# Nanobody variants against a Bartonella lipoprotein

The target was a lipoprotein from Bartonella.

Target sequence: MKKIIITTLLLCTAIVTAGCEKTYSVAEFKKDKKLMEEWNAKCGFAGTAKNCENLRLAQLELQKEYEANAEERIKRHNENMRKAKEEFFAEMEAEHKRRQAEIKKLKAEEKAKEQAEREAKERAEQNQNNN

Starting nanobody, numbered sequentially along the chain: QVQLVESGGGLVQAGGSLRLSCAASGRTSGVLGMAWFRRAPGKEREFVAAINLLVGLTYYTDSVKGRFTISRDHAKNTVSLQMNSLRPEDTAVYYCAAGRWPSRDPERYDSWGQGTRVTVSA

Here is the predicted structure of the unmutated complex.
């Protein structure tokens, strides 16, 4: 057993093999997306190697940072939605007012036409009756 | 809370390919995990693939590794499953799921699509 362990350690230190991989810190994983992807493929959900533990801790730290900033993101999102909603309703209200004004104008024009036609008819009838 | 609509299923011959899509709408800001599960006739729902939407890491069940690719479209709030080299045993109804974090456990997902059927003929 001791000889086997010593031989394995010597092979790892003298010749880089699959069994002698560098252990990366949580911080190294957090800043290197490609490194995360490489080790994630080896680890999956259940991998137990030290790098797999450190990768999962890196993801947890990023999640905590994301969640810690959630209040600020929610505030910013809500303000953006409020502004978009105000703009949408302002446009809707302006369009509604334009349509109401146009309808009112058309109704007034129709009413004026009907009055003018009635008055013209009355004048024509008076001219016929007058000598 | 989050509505999921799958598309892209159909009939295909063995060796062929299909691309499934899942569109998410509603309150998606808390969704950091999305996944595909499938249910074959007479079997329980099984995990196929998942993606961590925060960091982009992907996960696959062993039987689909190298053949299926889960990905997201940053512009469209959609997740896709590209299925290549399809086999008759891939025949199933495929379900999209969304939750706070990716997991193999279906109980960890809060929202589910209605499913899209994939049939792979010999």
């Amino acid at each position: 057993m001791k000889k086997i362990i010593i031989t394995t350690l010597l092979l790892c230190t003298a010749i880089v093999t699959a069994g002698c991989e560098k252990t990366y810190s949580v911080a190294e994983f957090k800043k290197d997306k490609k490194l995360m992807e490489e080790w994630n493929a080896k680890c999956g959900f259940a991998g137990t190697a030290k790098n797999c533990e450190n990768l999962r801790l890196a993801q947890l730290e990023l999640q905590k940072e994301y969640e810690a900033n959630a209040e600020e993101r929610i505030k910013r999102h809500n303000e953006n939605m409020r502004k978009a909603k105000e703009e949408f309703f302002a446009e809707m209200e302006a369009e509604h007012k334009r349509r109401q004004a146009e309808i009112k104008k058309l109704k007034a024009e129709e009413k004026a036409k009907e009055q003018a036609e009635r008055e013209a008819k009355e004048r024509a009838e008076q001219n016929q009756n007058n000598n | 809370q989050v509505q999921l609509v799958e598309s892209g299923g159909g009939l295909v011959q063995a060796g062929g390919s299909l691309r499934l899509s899942c569109a998410a709408s509603g309150r998606t800001s808390g969704v950091l995990g999305m996944a595909w599960f499938r249910r074959a006739p007479g079997k329980e729902r099984e995990f196929v693939a998942a993606i961590n939407l925060l960091v982009g890491l992907t996960y696959y069940t062993d039987s689909v590794k190298g053949r299926f690719t889960i990905s997201r479209d940053h512009a469209k709030n959609t997740v896709s499953l590209q299925m290549n080299s399809l086999r008759p045993e891939d025949t199933a109804v495929y379900y999209c799921a969304a939750g706070r974090w990716p997991s193999r456990d279906p109980e960890r997902y809060d929202s589910w699509g209605q499913g899209t059927r994939v049939t792979v003929s010999a």

All structures and effects on binding described here were computed with a model, and none was measured.

## Round 1: L54S

The first swap put serine in place of the nanobody's L54, a CDR2 residue that lay against target L62, Q63 and Y66. Predicted affinity was lower, and the starting design remained the reference. Serine reached only Y66, while the neighboring binder V55 picked up L62. The small polar side chain probably could not cover this helical surface as leucine had.

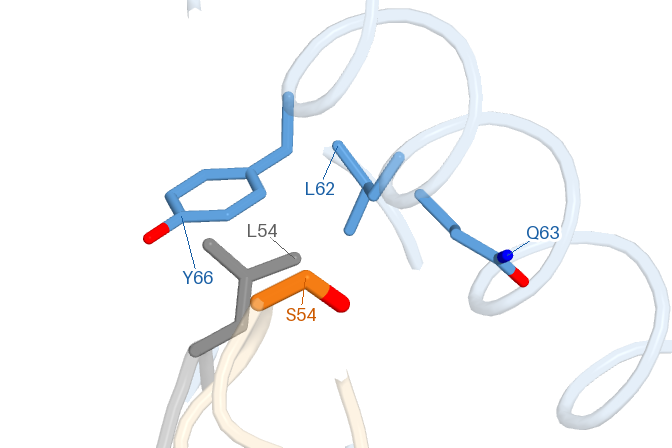
L54S beside target L62, Q63 and Y66, with the old side chain in gray, the new one in orange and target residues in blue. Only one of the repeated predictions is pictured each time, with dashes for its possible hydrogen bonds; a bond that most other predictions lack is treated as absent in the text.

## Round 2: L57S + Y59H

Two CDR2 residues changed together. Binder L57 had rested on target M36, E37, N40 and Q59, while binder Y59 had covered N40, G44 and F45 and hydrogen-bonded to target Q59. The pair scored far below the reference and was dropped. The model could not place this variant with confidence, so its contacts could not be read. Losing leucine's broad packing may have hurt, but the two effects could not be separated.

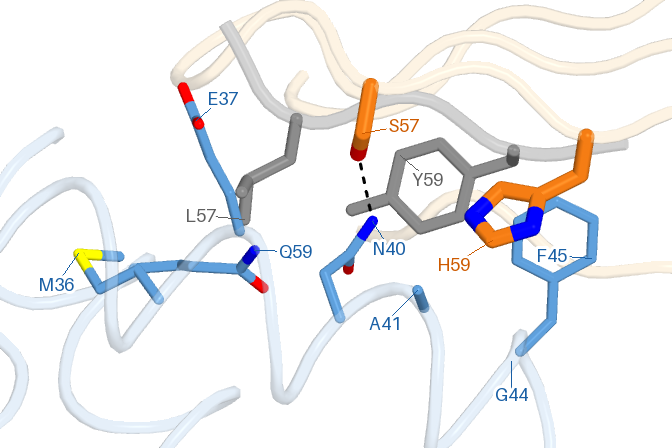
L57S + Y59H with target M36, E37, N40, A41, G44, F45 and Q59.

## Round 3: Y59L

Binder Y59 alone became leucine, removing the side chain that touched target N40, G44, F45 and Q59. The calculation strongly disfavored this swap, and tyrosine stayed. Again no reliable binding arrangement emerged. One possible reading was that a branched, wholly nonpolar side chain suited this partly polar site poorly.

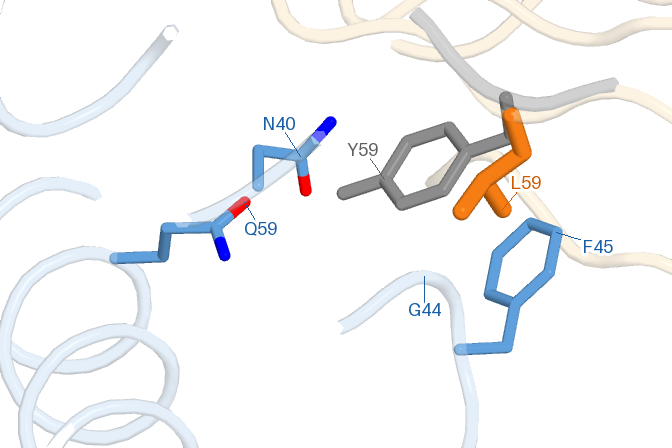
Y59L laid onto the earlier design's pose, with target N40, G44, F45 and Q59.

## Round 4: L32F

In CDR1, binder L32, which touched only target Y66, was replaced by phenylalanine. The swap was computed to be favorable, and this variant became the reference. F32 kept Y66 and extended to Q63 and E67 on the same face of the target helix. The larger, flat ring probably covered surface that leucine could not reach.

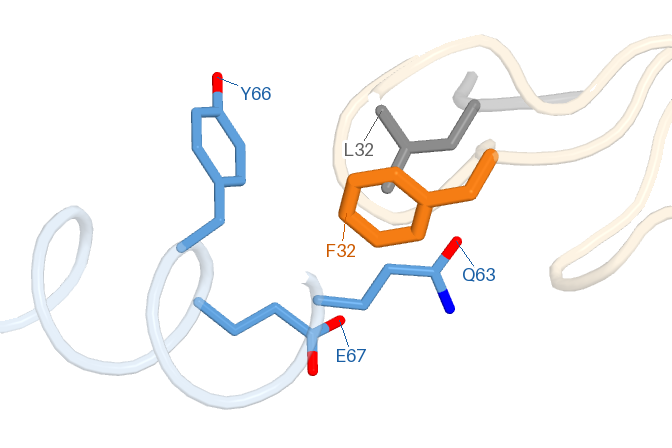
L32F next to target Q63, Y66 and E67.

## Round 5: F32I

Isoleucine then replaced binder F32, the ring lying across target Q63, Y66 and E67. This variant scored below the reference, so F32 was retained. I32 touched only Y66, as leucine had, and a backbone hydrogen bond from binder S29 to Y66 appeared without making up the difference. Together, the two aliphatic residues suggested that reach and shape mattered here beyond simple hydrophobicity.

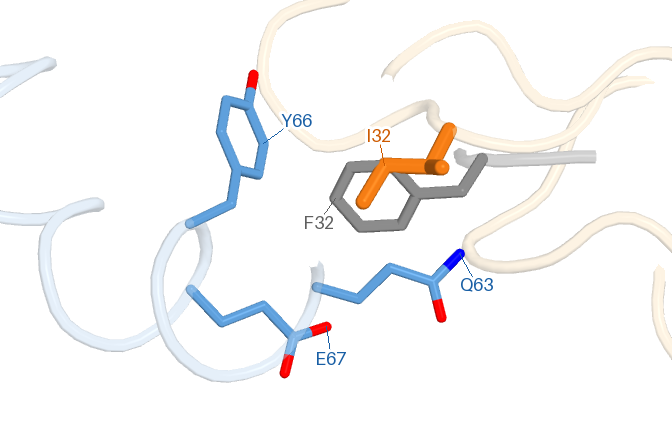
F32I next to target Q63, Y66 and E67.

## Round 6: R104P + D105R

This round changed adjacent CDR3 residues: binder R104, which leaned on target F45, and D105, which had no lasting contact with the target. Predicted affinity was higher, and both swaps were carried forward alongside L32F.

P104 still met F45, and R105 found no steady partner, so the contacts did not explain the gain. Proline might have stiffened the loop, or the charge reversal might have helped indirectly, but neither swap could be credited alone.

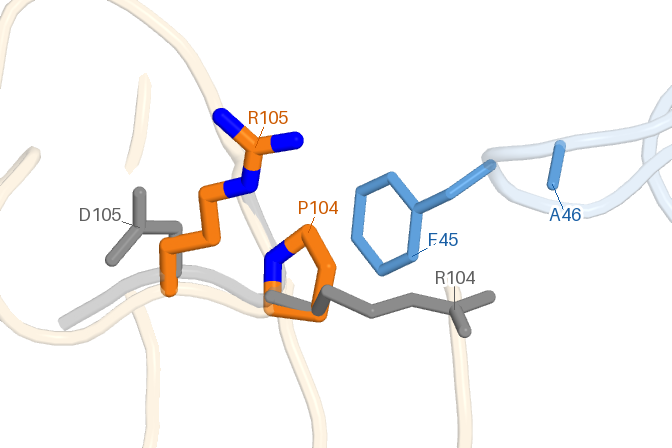
R104P + D105R near target F45 and A46.

## Round 7: T58S

Binder T58 in CDR2, whose backbone hydrogen-bonded to target N40, was trimmed to serine. Predicted affinity was essentially unchanged, and the reference kept threonine. S58 made the same bond, and binder V55 added a contact with target Q59. Because the bond came from the main chain, threonine's methyl group probably mattered little.

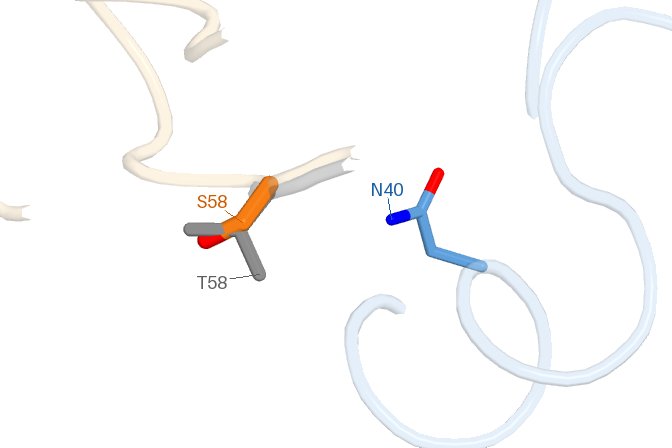
T58S beside target N40.

## Round 8: L54K + W101Y

Lysine replaced binder L54, which sat against target L62, Q63 and Y66, and tyrosine replaced W101 in CDR3, which lay on target L60 and Q63. The combination was computed to be highly unfavorable and was set aside.

Y101 preserved tryptophan's contacts, whereas K54 held only Y66. The resemblance to L54S made lost hydrophobic packing at position 54 a plausible cause, although a cost from W101Y could not be excluded.

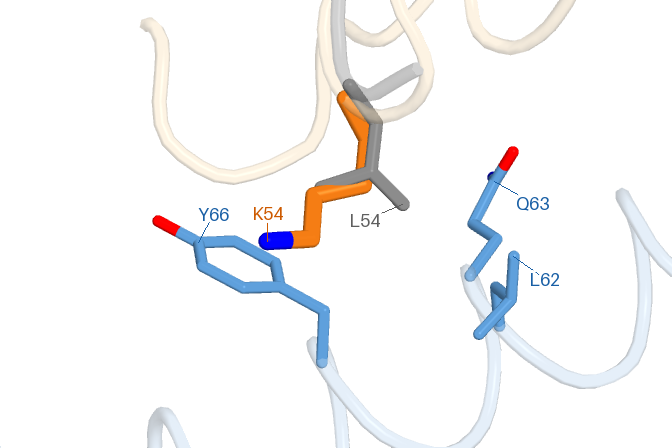
L54K with target L62, Q63 and Y66.

## Round 9: W101L

Binder W101 was next changed on its own, with leucine replacing the indole that rested on target L60 and Q63. The variant scored about level with the reference and was not adopted. L101 only grazed those residues, while binder P102 gained contact with target F45. Either the large ring had contributed little, or the added proline contact offset its loss.

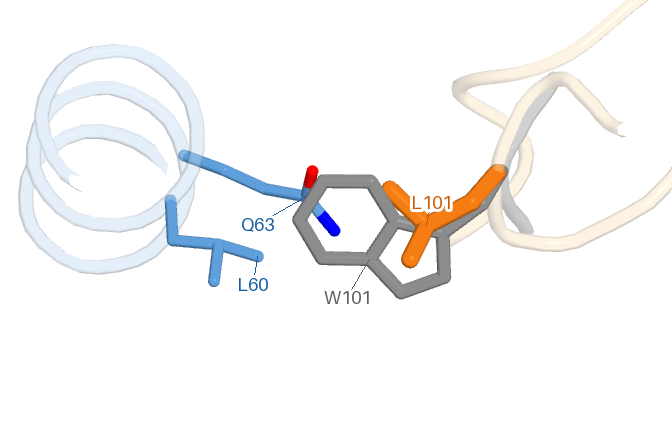
W101L with target L60 and Q63.

## Round 10: P104V

Valine took the place of binder P104, which packed against target F45. The calculation disfavored the swap, leaving proline in the reference. V104 still touched F45, and binder P102 joined it, so the contacts offered no clear explanation. With R105 held constant, this comparison did show a computed preference for proline over valine, perhaps because its ring restrained the CDR3 backbone.

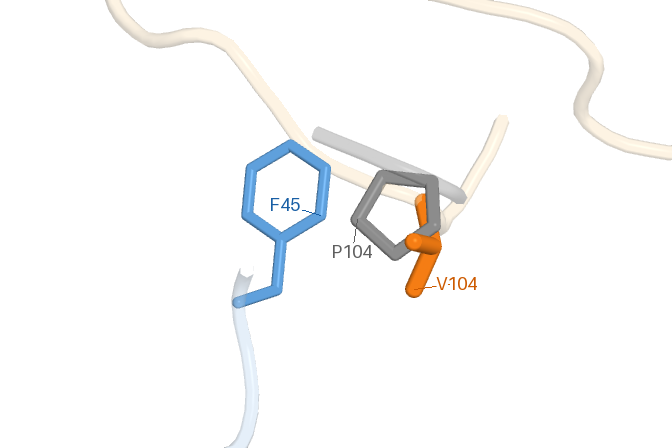
P104V beside target F45.

## Round 11: V55W

In CDR2, the small binder V55, in contact with target M36, was enlarged to tryptophan. Predicted affinity was much lower, and valine was kept.

W55 lay against target L62 and Q63 instead of M36. Elsewhere, binder F32 lost Q63 and E67, and binder N52 lost its hydrogen bond to target Q59. The bulky indole seemed to have found room by disturbing the fit of both CDR1 and CDR2.

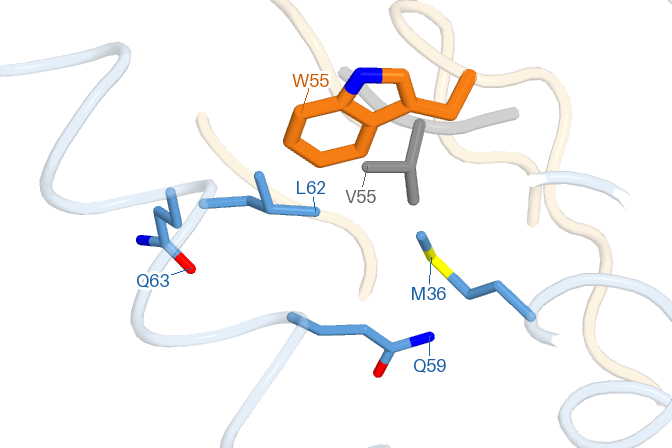
V55W among target M36, Q59, L62 and Q63.

## Round 12: Y59T

In the current reference, binder Y59 hydrogen-bonded to target N40 and Q59 and lay over N40, G44 and F45. Swapping it for threonine was computed to be unfavorable, so the reference stood. T59 kept the N40 hydrogen bond and touched G44 and F45, but it no longer packed against N40 or bonded to target Q59. Those losses may have contributed, though they did not establish the cause.

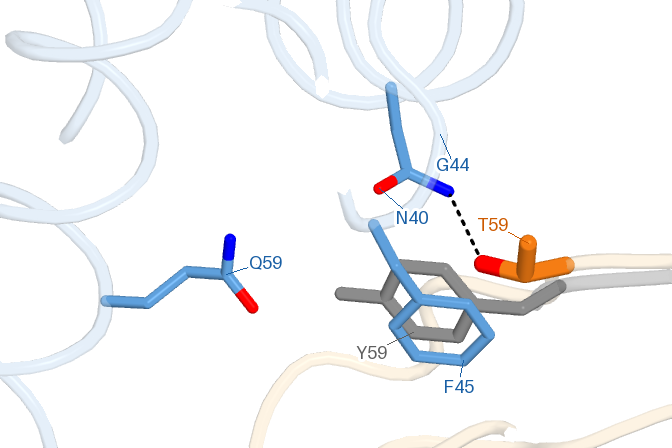
Y59T with target N40, G44, F45 and Q59.

## Round 13: Y59R

Arginine was tried at the same binder position, in place of the tyrosine that engaged target N40, G44, F45 and Q59. It scored far below the reference and was discarded.

R59 hydrogen-bonded to N40 and the backbone of G44 and packed against G44 and F45. It made no bond to target Q59, which binder V55 now touched. These reasonable-looking contacts did not account for so large a drop; confining a charged group at the interface was one possible cost.

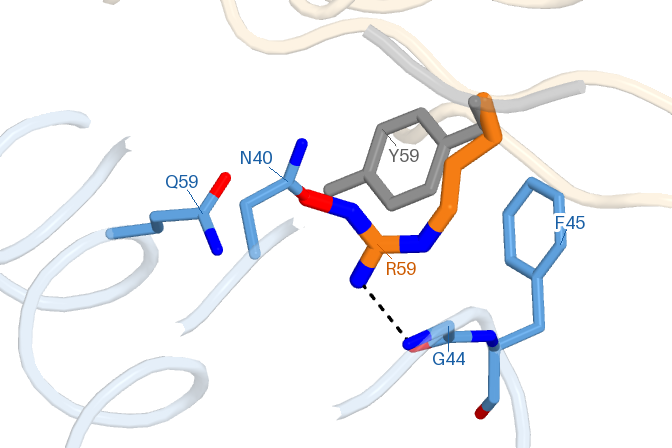
Y59R with target N40, G44, F45 and Q59.

## Round 14: V55M + S103D

Methionine replaced binder V55, next to target M36, while aspartate replaced S103, a CDR3 residue that merely brushed target F45. The pair was disfavored by the calculation, and neither swap was kept.

M55 left M36 for target Q59, L62 and Q63. D103 remained at the edge of F45, which binder P102 now contacted. Meanwhile, binder F32 lost E67, L54 lost L62, and N52 lost its bond to Q59. The similarity to V55W suggested crowding at position 55, although the new negative charge could also have contributed.

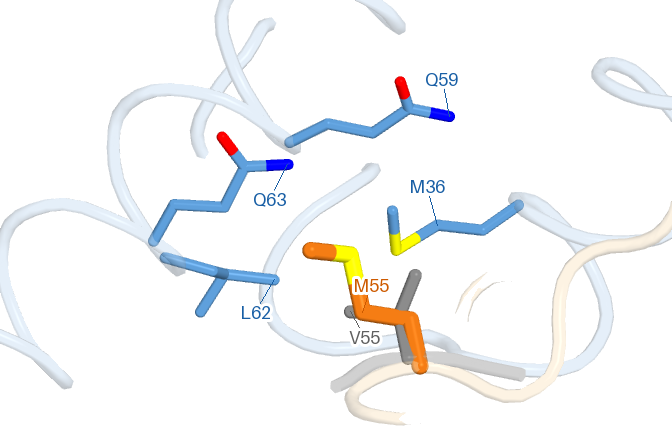
V55M among target M36, Q59, L62 and Q63.

## Round 15: W101R

Binder W101, still lying against target L60 and Q63, was changed to arginine. This variant scored above the reference and replaced it. R101 packed against L60 alone, and binder P102 gained contact with target F45.

That proline contact had also appeared with W101L, without a net benefit, so it was unlikely to be the whole explanation. Arginine may have combined useful aliphatic packing with a charge suited to the glutamate-rich target helix, but no salt bridge from R101 was seen.

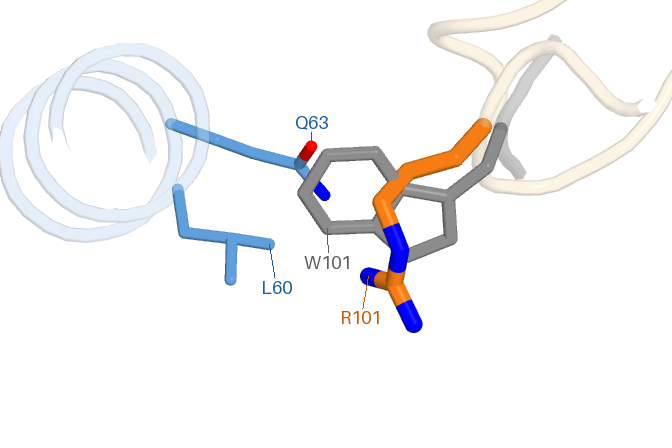
W101R with target L60 and Q63.

## Round 16: Y59N

Asparagine replaced binder Y59, which had hydrogen-bonded to target N40 and Q59 and covered N40, G44 and F45. Predicted affinity was about the same, and the reference kept tyrosine.

N59 touched only F45 and made neither hydrogen bond. The contacts therefore did not explain why it was tolerated when leucine, threonine and arginine were not. A neutral, planar, polar group might have suited the site, but asparagine was also the only one tested with R101 present.

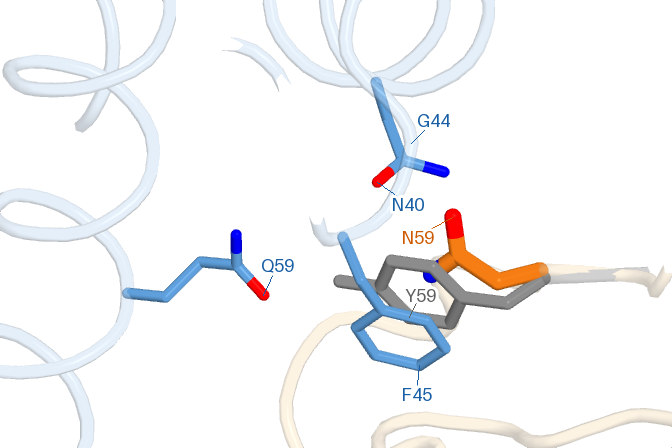
Y59N with target N40, G44, F45 and Q59.

## The final design: L32F + W101R + R104P + D105R

The best design overall was the reference from round 15. It scored far above the starting nanobody, and its interface was predicted with confidence.

Final sequence: QVQLVESGGGLVQAGGSLRLSCAASGRTSGVFGMAWFRRAPGKEREFVAAINLLVGLTYYTDSVKGRFTISRDHAKNTVSLQMNSLRPEDTAVYYCAAGRRPSPRPERYDSWGQGTRVTVSA

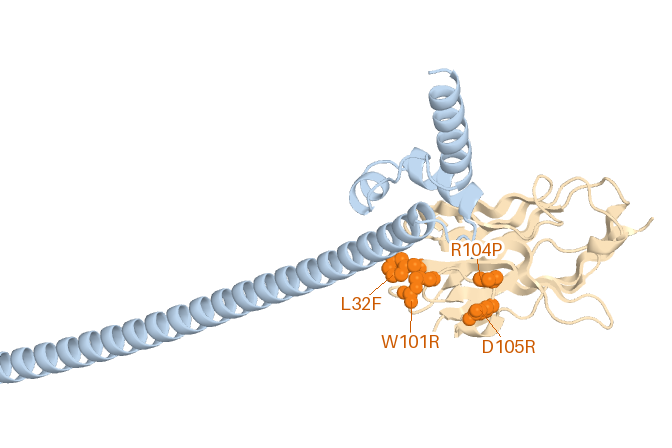
The final complex, with the target in pale blue, the binder in pale orange and side chains that differ from the start as orange spheres.

## What the predictions favored for this target

Along the target helix bearing L62, Q63, Y66 and E67, the predictions favored broad nonpolar cover from the binder: phenylalanine over leucine or isoleucine at position 32, and leucine over serine at 54. Binder R100 formed a salt bridge with E67, while arginine was preferred at 101, against target L60.

Around target M36, N40 and Q59, the modelled interface rested on CDR2, with a compact V55, a broadly packed L57, and hydrogen bonds from N52 and the backbone at 58, where threonine and serine served about equally. Binder position 59 did best with tyrosine or asparagine. Target F45 was surrounded by binder Y59, framework F47, P102 and P104, with proline favored over valine at 104. Binder F47, N52, R100 and P102 were never varied, so their roles were inferred from contacts alone.

The calculations argued against leucine, threonine or arginine at binder position 59, against giving up the hydrophobic packing at 54, and against extra bulk at 55, where new contacts came at the expense of those made by neighboring residues.